# A Minibinder Against an Archaeal PUA Domain Protein

The target was a PUA domain-containing protein from Nitrososphaerota. Its binding site comprised an exposed strand edge and a neighboring surface of aliphatic and aromatic side chains.

Target sequence: MNYLYGEDIDKLFDKREIRYELSNNTNRLRFIYVDDKLFATIRANGTYALTIHGANILIDYPDYMRNCVMIKNDIEQFIRVGGSVFNKHIIDAGKNVLPDSEAIIVNENKKVIGVGKALTSNDIMKKSNKGAAIKVRHI

Starting binder, 68 residues: QKIKTFKIKLPDDGKSGKYYDVEVSYDPKDDKLTITIKNPKNLVIIFNPAKLFESNGLFKKLKELLLQ

The two are predicted to dock like this:
């Protein structure tokens, strides 16, 4: 991951401890912890699901917007209580945001609101005023 | 519980030539394997799921070395 994880990734983990936990049933990576807090789970199909802890670590990178969706501040409270994210709510979406990708939802101050699965592409999110954009998993 | 630290080159860091201290722990109570890397400098393993699957071979080898 050249643009998101270049030299800045060394800075993120210079002071951190990463722990991998493998499933004894499949001998496959299942959990990633950073500083003893769950960072992500690895699904059977190889995709990963971020925690809020993981999202907060990742947004400290200079180019974190490539995996982020920025929403309008005036709808932030709606999302925080379980509201859906629709294309019309989105100010900007990073180029790595594609259908089924893990997306980090941020407000206009670049603070993490939640994480979830993108339902549409970043291009549609920026151009459409109709339809759901993200199935939110954690707030 | 068995715990050993190995000094290894990570597969995704072959150009750097750096060795990492990797702690491998097996808990027979849960049949659980954990692998801990402190202060890593190459994190491709974490942020690229395809690379994570390639790293499963390394993790299996570390388990074998721990339990021999």
């Amino acid at each position: 991951m050249n643009y998101l994880y270049g030299e800045d990734i060394d800075k993120l983990f210079d002071k951190r401890e990463i722990r991998y936990e493998l499933s004894n049933n499949t001998n496959r990576l299942r959990f990633i912890y950073v500083d003893d807090k769950l960072f992500a789970t690895i699904r059977a199909n190889g995709t990963y699901a971020l925690t809020i802890h993981g999202a907060n670590i990742l947004i400290d990178y200079p180019d974190y917007m490539r995996n982020c969706v920025m929403i309008k501040n005036d709808i932030e409270q709606f999302i925080r209580v379980g509201g859906s994210v629709f294309n019309k709510h989105i100010i900007d979406a990073g180029k790595n945001v594609l259908p089924d990708s893990e997306a980090i939802i941020v407000n206009e101050n670049k603070k993490v609101i939640g994480v979830g699965k993108a339902l549409t592409s970043n291009d549609i999110m920026k151009k459409s005023n109709k339809g759901a954009a993200i199935k939110v998993r954690h707030i | 519980q068995k715990i050993k630290t190995f000094k290894i080159k990570l597969p995704d860091d072959g150009k750097s030539g750096k060795y990492y201290d990797v702690e491998v722990s097996y808990d027979p109570k849960d049949d659980k394997l954990t692998i801990t890397i402190k202060n890593p400098k190459n994190l491709v393993i974490i942020f690229n799921p395809a690379k994570l699957f390639e790293s499963n071979g390394l993790f299996k080898k570390l388990k074998e070395l721990l339990l021999q």

The binder's third strand paired with the target backbone from Arg16 to Leu22, while the following loop and helix lay against target residues including Phe39, Tyr48 and Tyr61. Every structure and binding effect described here came from computation, not experiment. Each step modified the baseline, the best design up to that point.

## Ile37→Leu

Were the binder to take on Ile37→Leu, the predicted result would be weaker binding. Ile37 had paired with the backbone of target Ile18 and rested against target Tyr20. The leucine variant could not be placed reliably, so no contacts explained the loss, and the baseline stood.

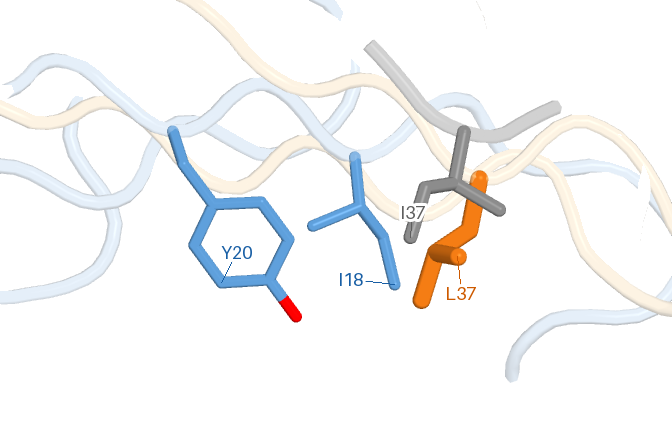
Ile37→Leu overlaid on the earlier pose, with the old side chain gray, the new one orange, and target Ile18 and Tyr20 blue. Throughout, dashed lines are the polar contacts of just the one model drawn; the text follows the consensus of the predictions, so the two can differ.

## Asn56→Gln

With Asn56→Gln, predicted binding persisted essentially unchanged. The longer amide lay against target Leu29, which asparagine had only grazed, but binder Pro49 and Phe53 left target Tyr48 and Gly46. These changes may have canceled out, and asparagine was retained.

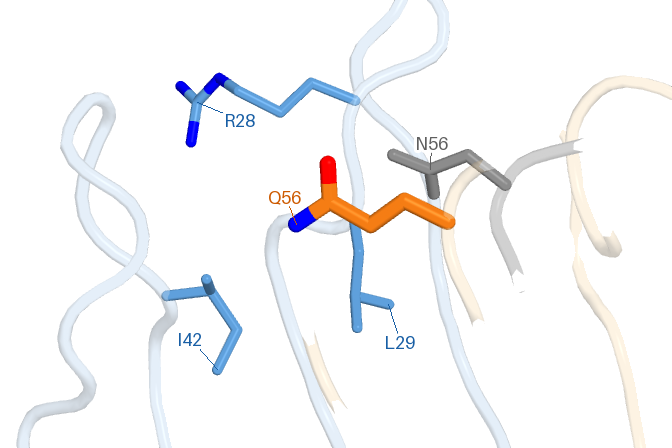
Asn56→Gln beside target Arg28, Leu29 and Ile42.

## Leu33→Thr and Lys41→Asp

What Leu33→Thr and Lys41→Asp did together was boost predicted binding. Thr33 preserved leucine's backbone pairing and packing with target Leu22, while Asp41 largely gave up lysine's contact with target Asp10. Elsewhere, binder Ile35 reached target Leu22, and binder Asn56 met target Arg28 and hydrogen-bonded to the target backbone at Leu29, though the binder's loop shed some aromatic contacts. Neither substitution could be credited alone, and both entered the baseline.

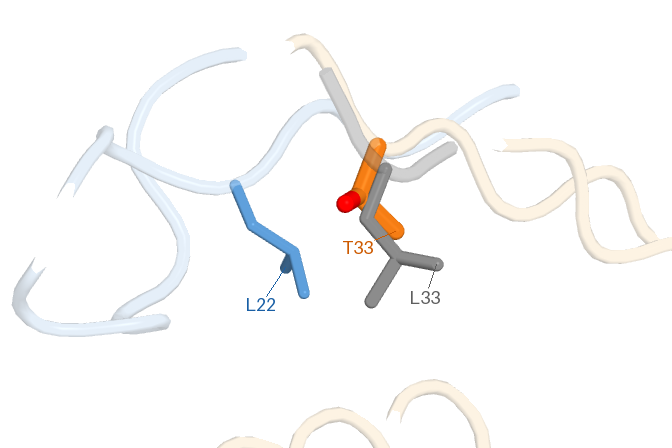
Leu33→Thr beside target Leu22.

## Lys38→His and Asn56→Lys

When Lys38→His and Asn56→Lys were put into the binder, predicted affinity fell. His38 hydrogen-bonded to target Glu17, which lysine had scarcely reached, but Lys56 lost asparagine's hold on target Arg28 and Leu29, and the binder shifted. A positive charge near that arginine may have been unwelcome, although the pair's effects could not be separated. Both were discarded.

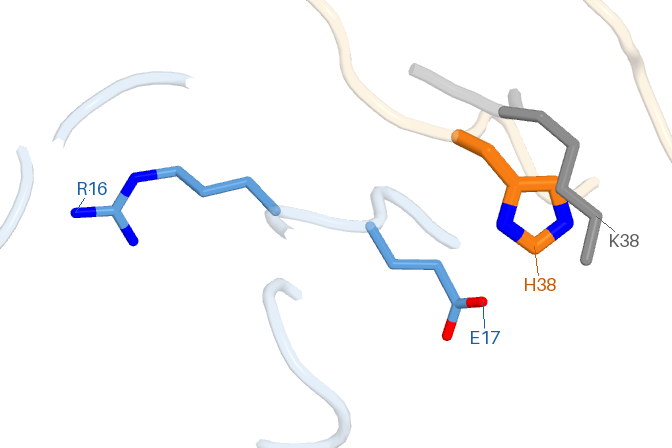
Lys38→His beside target Arg16 and Glu17.

## Pro40→Val and Leu43→Ile

Pro40→Val with Leu43→Ile gave a computed improvement on the baseline. Val40 still touched target Ile18 and added a backbone hydrogen bond to target Arg16, plausibly because valine has the amide hydrogen that proline lacks. Ile43 settled against target Val34 and Tyr61, where leucine had made only glancing contacts elsewhere. The binder shifted, and its Asn56 lost its contacts, but both substitutions were carried forward.

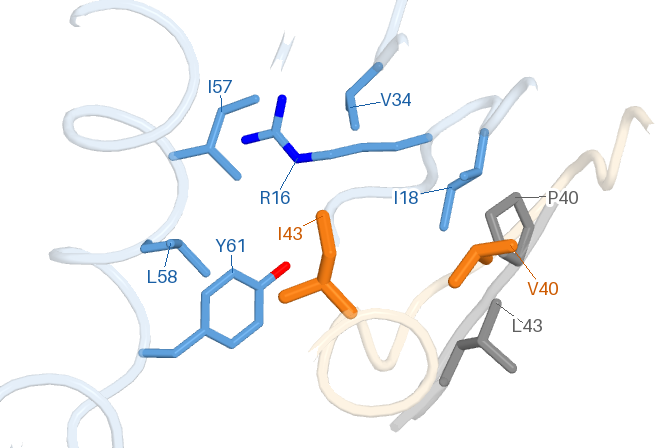
Pro40→Val and Leu43→Ile, with the old binder overlaid on the new pose, near target Arg16, Ile18, Val34 and Tyr61.

## Val40→Glu

Val40→Glu appeared highly unfavorable to predicted binding. Valine had paired with target Arg16 and packed against target Ile18, whereas the glutamate variant yielded no dependable arrangement. A carboxylate was presumably a poor neighbor for that nonpolar side chain. Valine stayed.

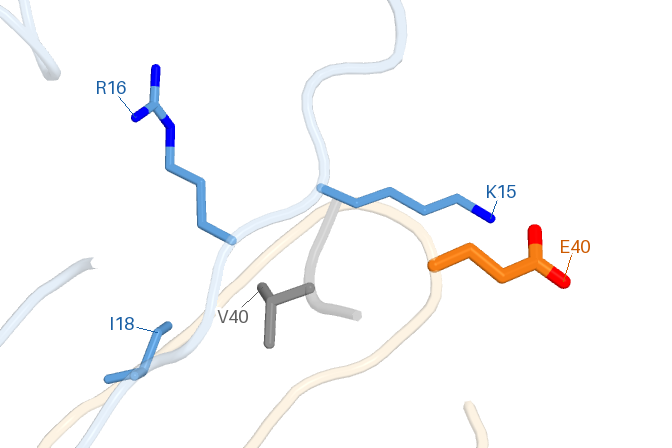
Val40→Glu overlaid on the earlier pose, near target Lys15, Arg16 and Ile18.

## Lys63→Asp

Had the binder adopted Lys63→Asp, predicted binding would have stayed about the same. The shorter aspartate lost lysine's hydrogen bond to target Asn27, and binder Phe59 slipped off target Tyr20 and Leu22. Why these losses cost so little was unclear. Lysine was kept.

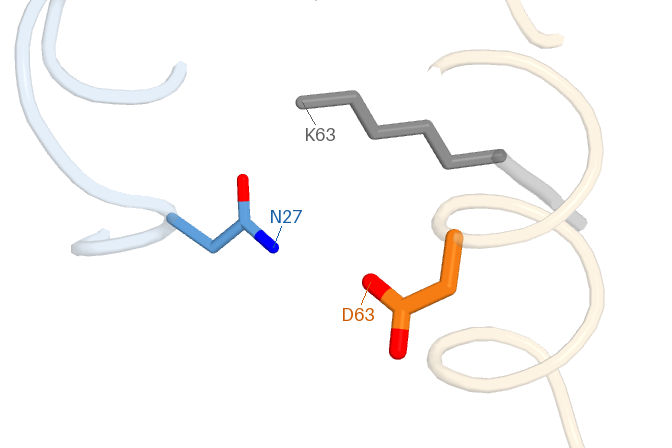
Lys63→Asp beside target Asn27, with the old binder overlaid on the new pose.

## Thr33→Phe

With Thr33→Phe, computed binding deteriorated sharply, and the model found no convincing placement. Threonine and leucine had both paired with and packed against target Leu22, suggesting that the rigid aromatic ring was too bulky here. The baseline kept threonine.

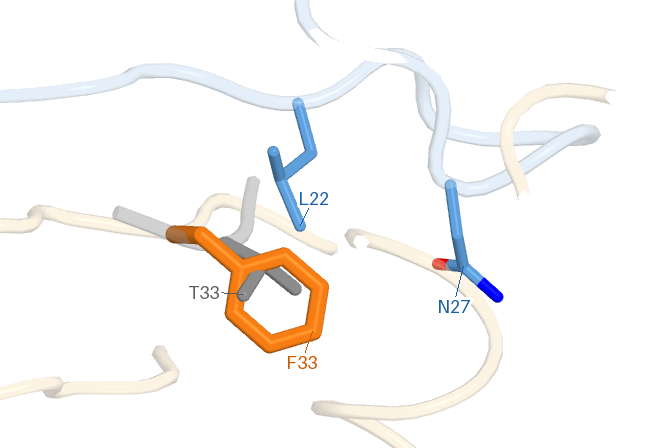
Thr33→Phe overlaid on the earlier pose, near target Leu22 and Asn27.

## Val44→Leu

The effect of Val44→Leu was to strengthen predicted binding. Valine had no lasting contact with the target, whereas leucine, one carbon longer, reached target Tyr61, probably burying more nonpolar surface. Binder Ile35, Pro49 and Asn56 also regained contacts with target Leu22, Tyr48 and Leu29, respectively, although binder Phe47 left target Tyr64. Leu44 joined the baseline.

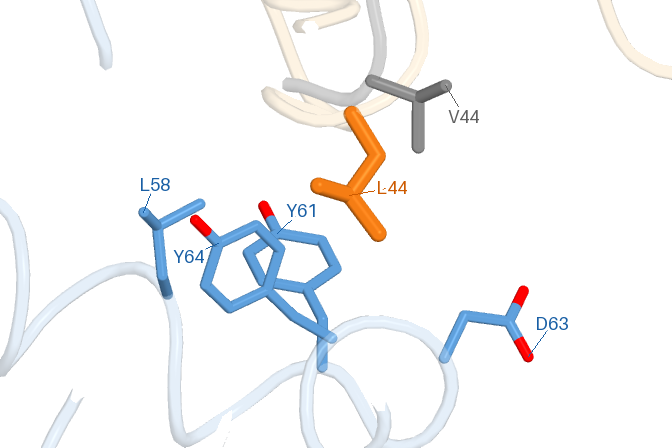
Val44→Leu beside target Leu58, Tyr61, Asp63 and Tyr64.

## Asn39→Tyr and Val40→Arg

When Asn39→Tyr and Val40→Arg were introduced, predicted affinity fell steeply. Both original residues had hydrogen-bonded to the backbone of target Arg16, but the variant had no credible bound position. As with glutamate, a charge beside target Ile18 was a possible cause, though the tyrosine could equally have contributed. Neither was kept.

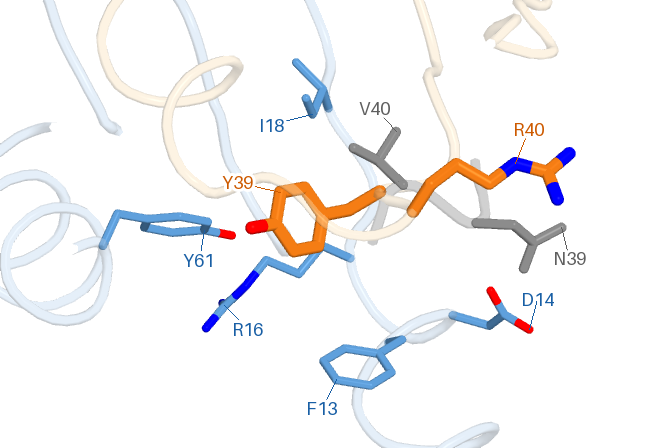
Asn39→Tyr and Val40→Arg overlaid on the earlier pose, near target Phe13, Asp14, Arg16 and Ile18.

## Val40→Ile and Leu44→Val

Val40→Ile with Leu44→Val was a computed regression from the baseline. Ile40 reproduced valine's contacts with target Arg16 and Ile18, but Val44 fell short of target Tyr61, and binder Ile37 left target Tyr20. Given the earlier gain from Leu44, its reversal was the likelier cause. The pair was dropped.

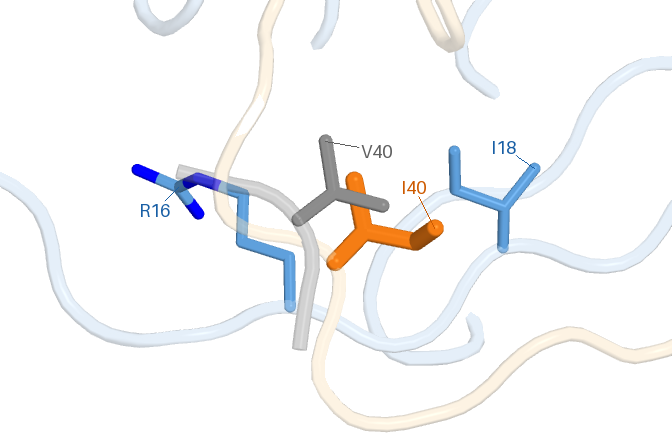
Val40→Ile beside target Arg16 and Ile18.

## Thr36→Leu and Ile37→Tyr

Thr36→Leu with Ile37→Tyr seemed inconsequential for predicted binding. Leu36 added target Arg19 to threonine's contact with target Glu17, while Tyr37 kept the backbone pairing with target Ile18 but lost the packing on target Tyr20. The contacts did not reveal why tyrosine was tolerated in this pair when Leu37 alone had not been. The baseline was unchanged.

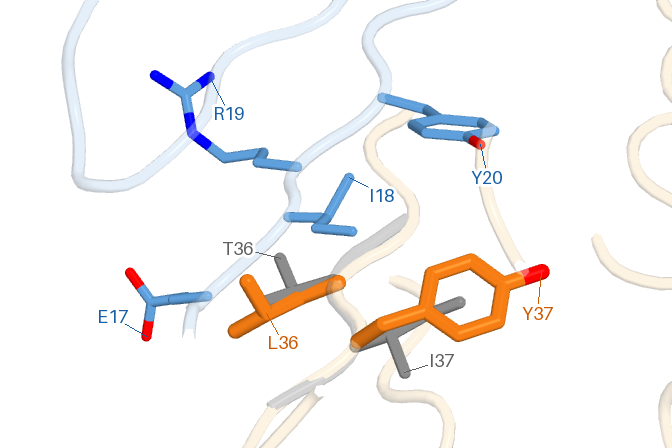
Thr36→Leu and Ile37→Tyr beside target Glu17, Ile18, Arg19 and Tyr20.

## Ile46→Ala

Giving the binder Ile46→Ala resulted in better predicted binding. Isoleucine had packed against target Ile18 and Tyr20; alanine kept the former contact and hydrogen-bonded to the latter through its own backbone. Binder Ile43, Phe47 and Leu52 also reached target Ile57, Leu50 and Ile42, respectively. The smaller side chain apparently let the loop sit closer, and it was adopted.

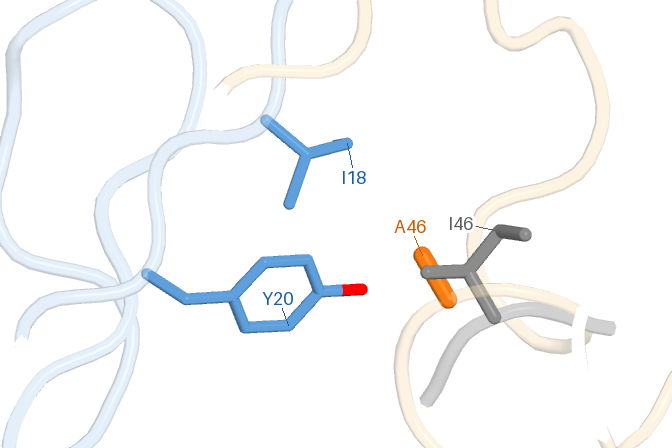
Ile46→Ala beside target Ile18 and Tyr20.

## Phe47→Tyr

With Phe47→Tyr, computed binding declined. Phenylalanine had nestled among target Ile32, Phe39, Tyr48, Leu50 and Leu58. Tyrosine kept the aromatic partners and added target Tyr64, but lost the aliphatic ones. Its hydroxyl was probably ill suited to this nonpolar pocket, and Phe47 remained.

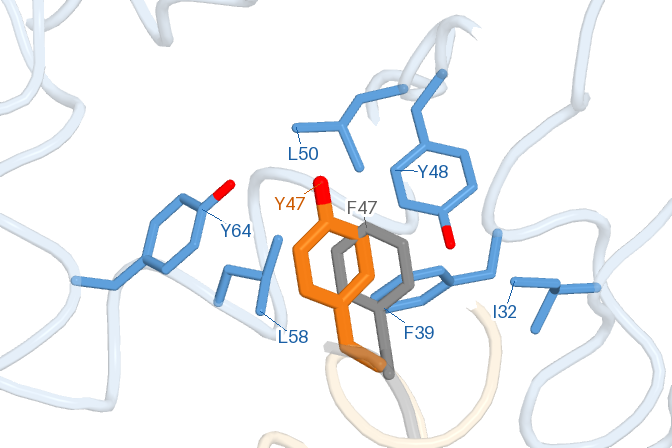
Phe47→Tyr among target Ile32, Phe39, Tyr48, Leu50, Leu58 and Tyr64.

## Leu44→Pro and Asn56→Leu

What Leu44→Pro and Asn56→Leu did was greatly reduce predicted binding. Pro44 kept the contact with target Tyr61 and added target Leu58, but Leu56 lost asparagine's contact with target Arg28 and its hydrogen bond to target Leu29. Binder Leu52 and Phe59 also lost packing. The missing amide, a constrained loop, or both may have been responsible. The pair was rejected.

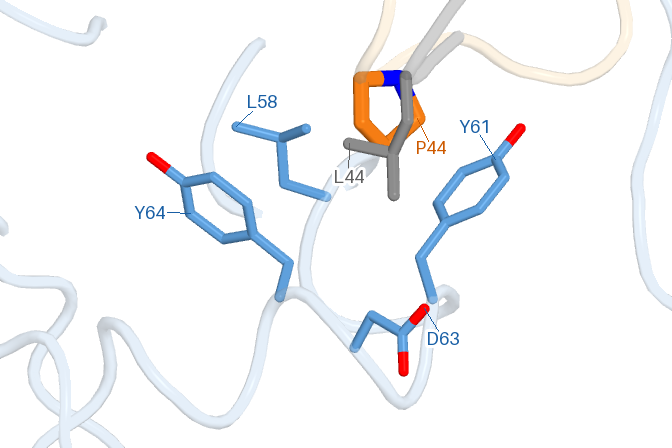
Leu44→Pro beside target Leu58, Tyr61, Asp63 and Tyr64.

## Ile35→Val

When Ile35→Val was put into the binder, predicted affinity roughly held. Valine preserved the backbone pairing and packing with target Tyr20 but no longer reached target Leu22, a contact that apparently mattered little. The baseline retained isoleucine.

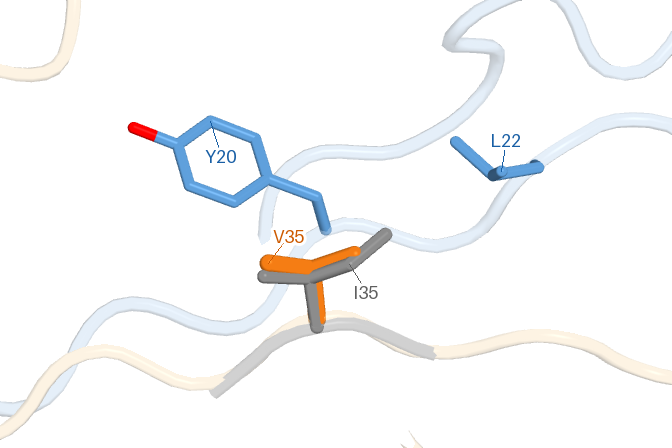
Ile35→Val beside target Tyr20 and Leu22.

## Asp41→Met

Asp41→Met was a large computed regression. Aspartate had only brushed target Lys15 and Tyr61, whereas methionine packed against target Asp10 and made a backbone hydrogen bond to that tyrosine. However, binder Ile43 lost its own bond to target Tyr61 and its packing on target Val34 and Ile57. The new contacts seemingly pulled the loop out of place, and Asp41 stayed.

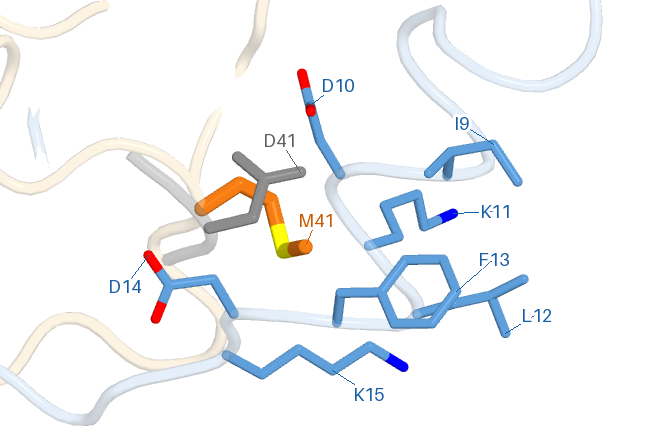
Asp41→Met beside the target segment from Ile9 to Lys15.

## Phe59→Lys

Phe59→Lys appeared unfavorable to predicted binding. The ring had covered target Tyr20, Leu22 and Leu29, while lysine found no stable partner, and contacts along the binder's loop rearranged. A flexible, charged side chain was presumably a poor cover for this hydrophobic patch. Phenylalanine was kept.

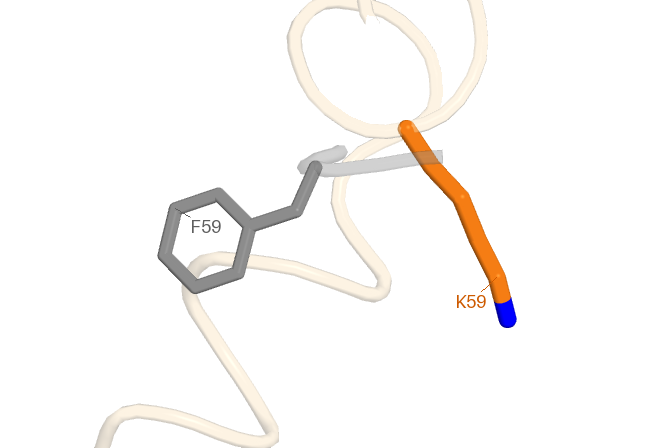
Phe59→Lys, with the old binder overlaid on the new pose and no target residue close enough to be drawn.

## The resulting design

The best design was the baseline established by Ile46→Ala, which also carried Leu33→Thr, Pro40→Val, Lys41→Asp, Leu43→Ile and Val44→Leu. It was predicted to bind far better than the starting binder, with a confidently modeled interface.

Final sequence: QKIKTFKIKLPDDGKSGKYYDVEVSYDPKDDKTTITIKNVDNILIAFNPAKLFESNGLFKKLKELLLQ

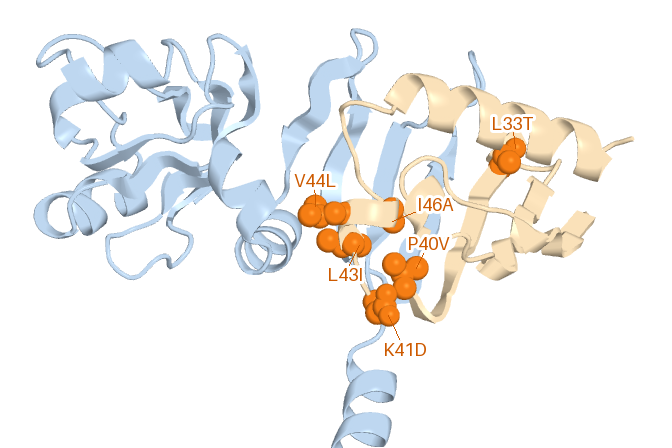
The final complex, with the target pale blue, the binder pale orange, and side chains that differ from the start as orange spheres.

## What the target wanted from a binder

The predictions favored a strand paired with the target's edge through binder positions 33, 35, 37, 39 and 40. Threonine suited position 33, isoleucine or valine position 35, and isoleucine position 37. Position 40 did best with valine, which offered both a backbone donor to target Arg16 and a nonpolar side chain for target Ile18.

In the binder's loop, they favored Ile43 against target Val34 and Ile57, a leucine at 44 to reach target Tyr61, a small alanine at 46, and Phe47 in the nonpolar pocket. In its helix, they favored Phe59 over the hydrophobic patch and an amide at 56 beside target Leu29; the charge at 63 mattered little.

The predictions argued against phenylalanine at binder position 33, leucine at 37, methionine at 41, tyrosine at 47, and charge at 40 or 59. Lysine and leucine at 56 were also suspect, although each was tested only in a pair. Throughout, a new contact was best judged alongside what happened to its neighbors.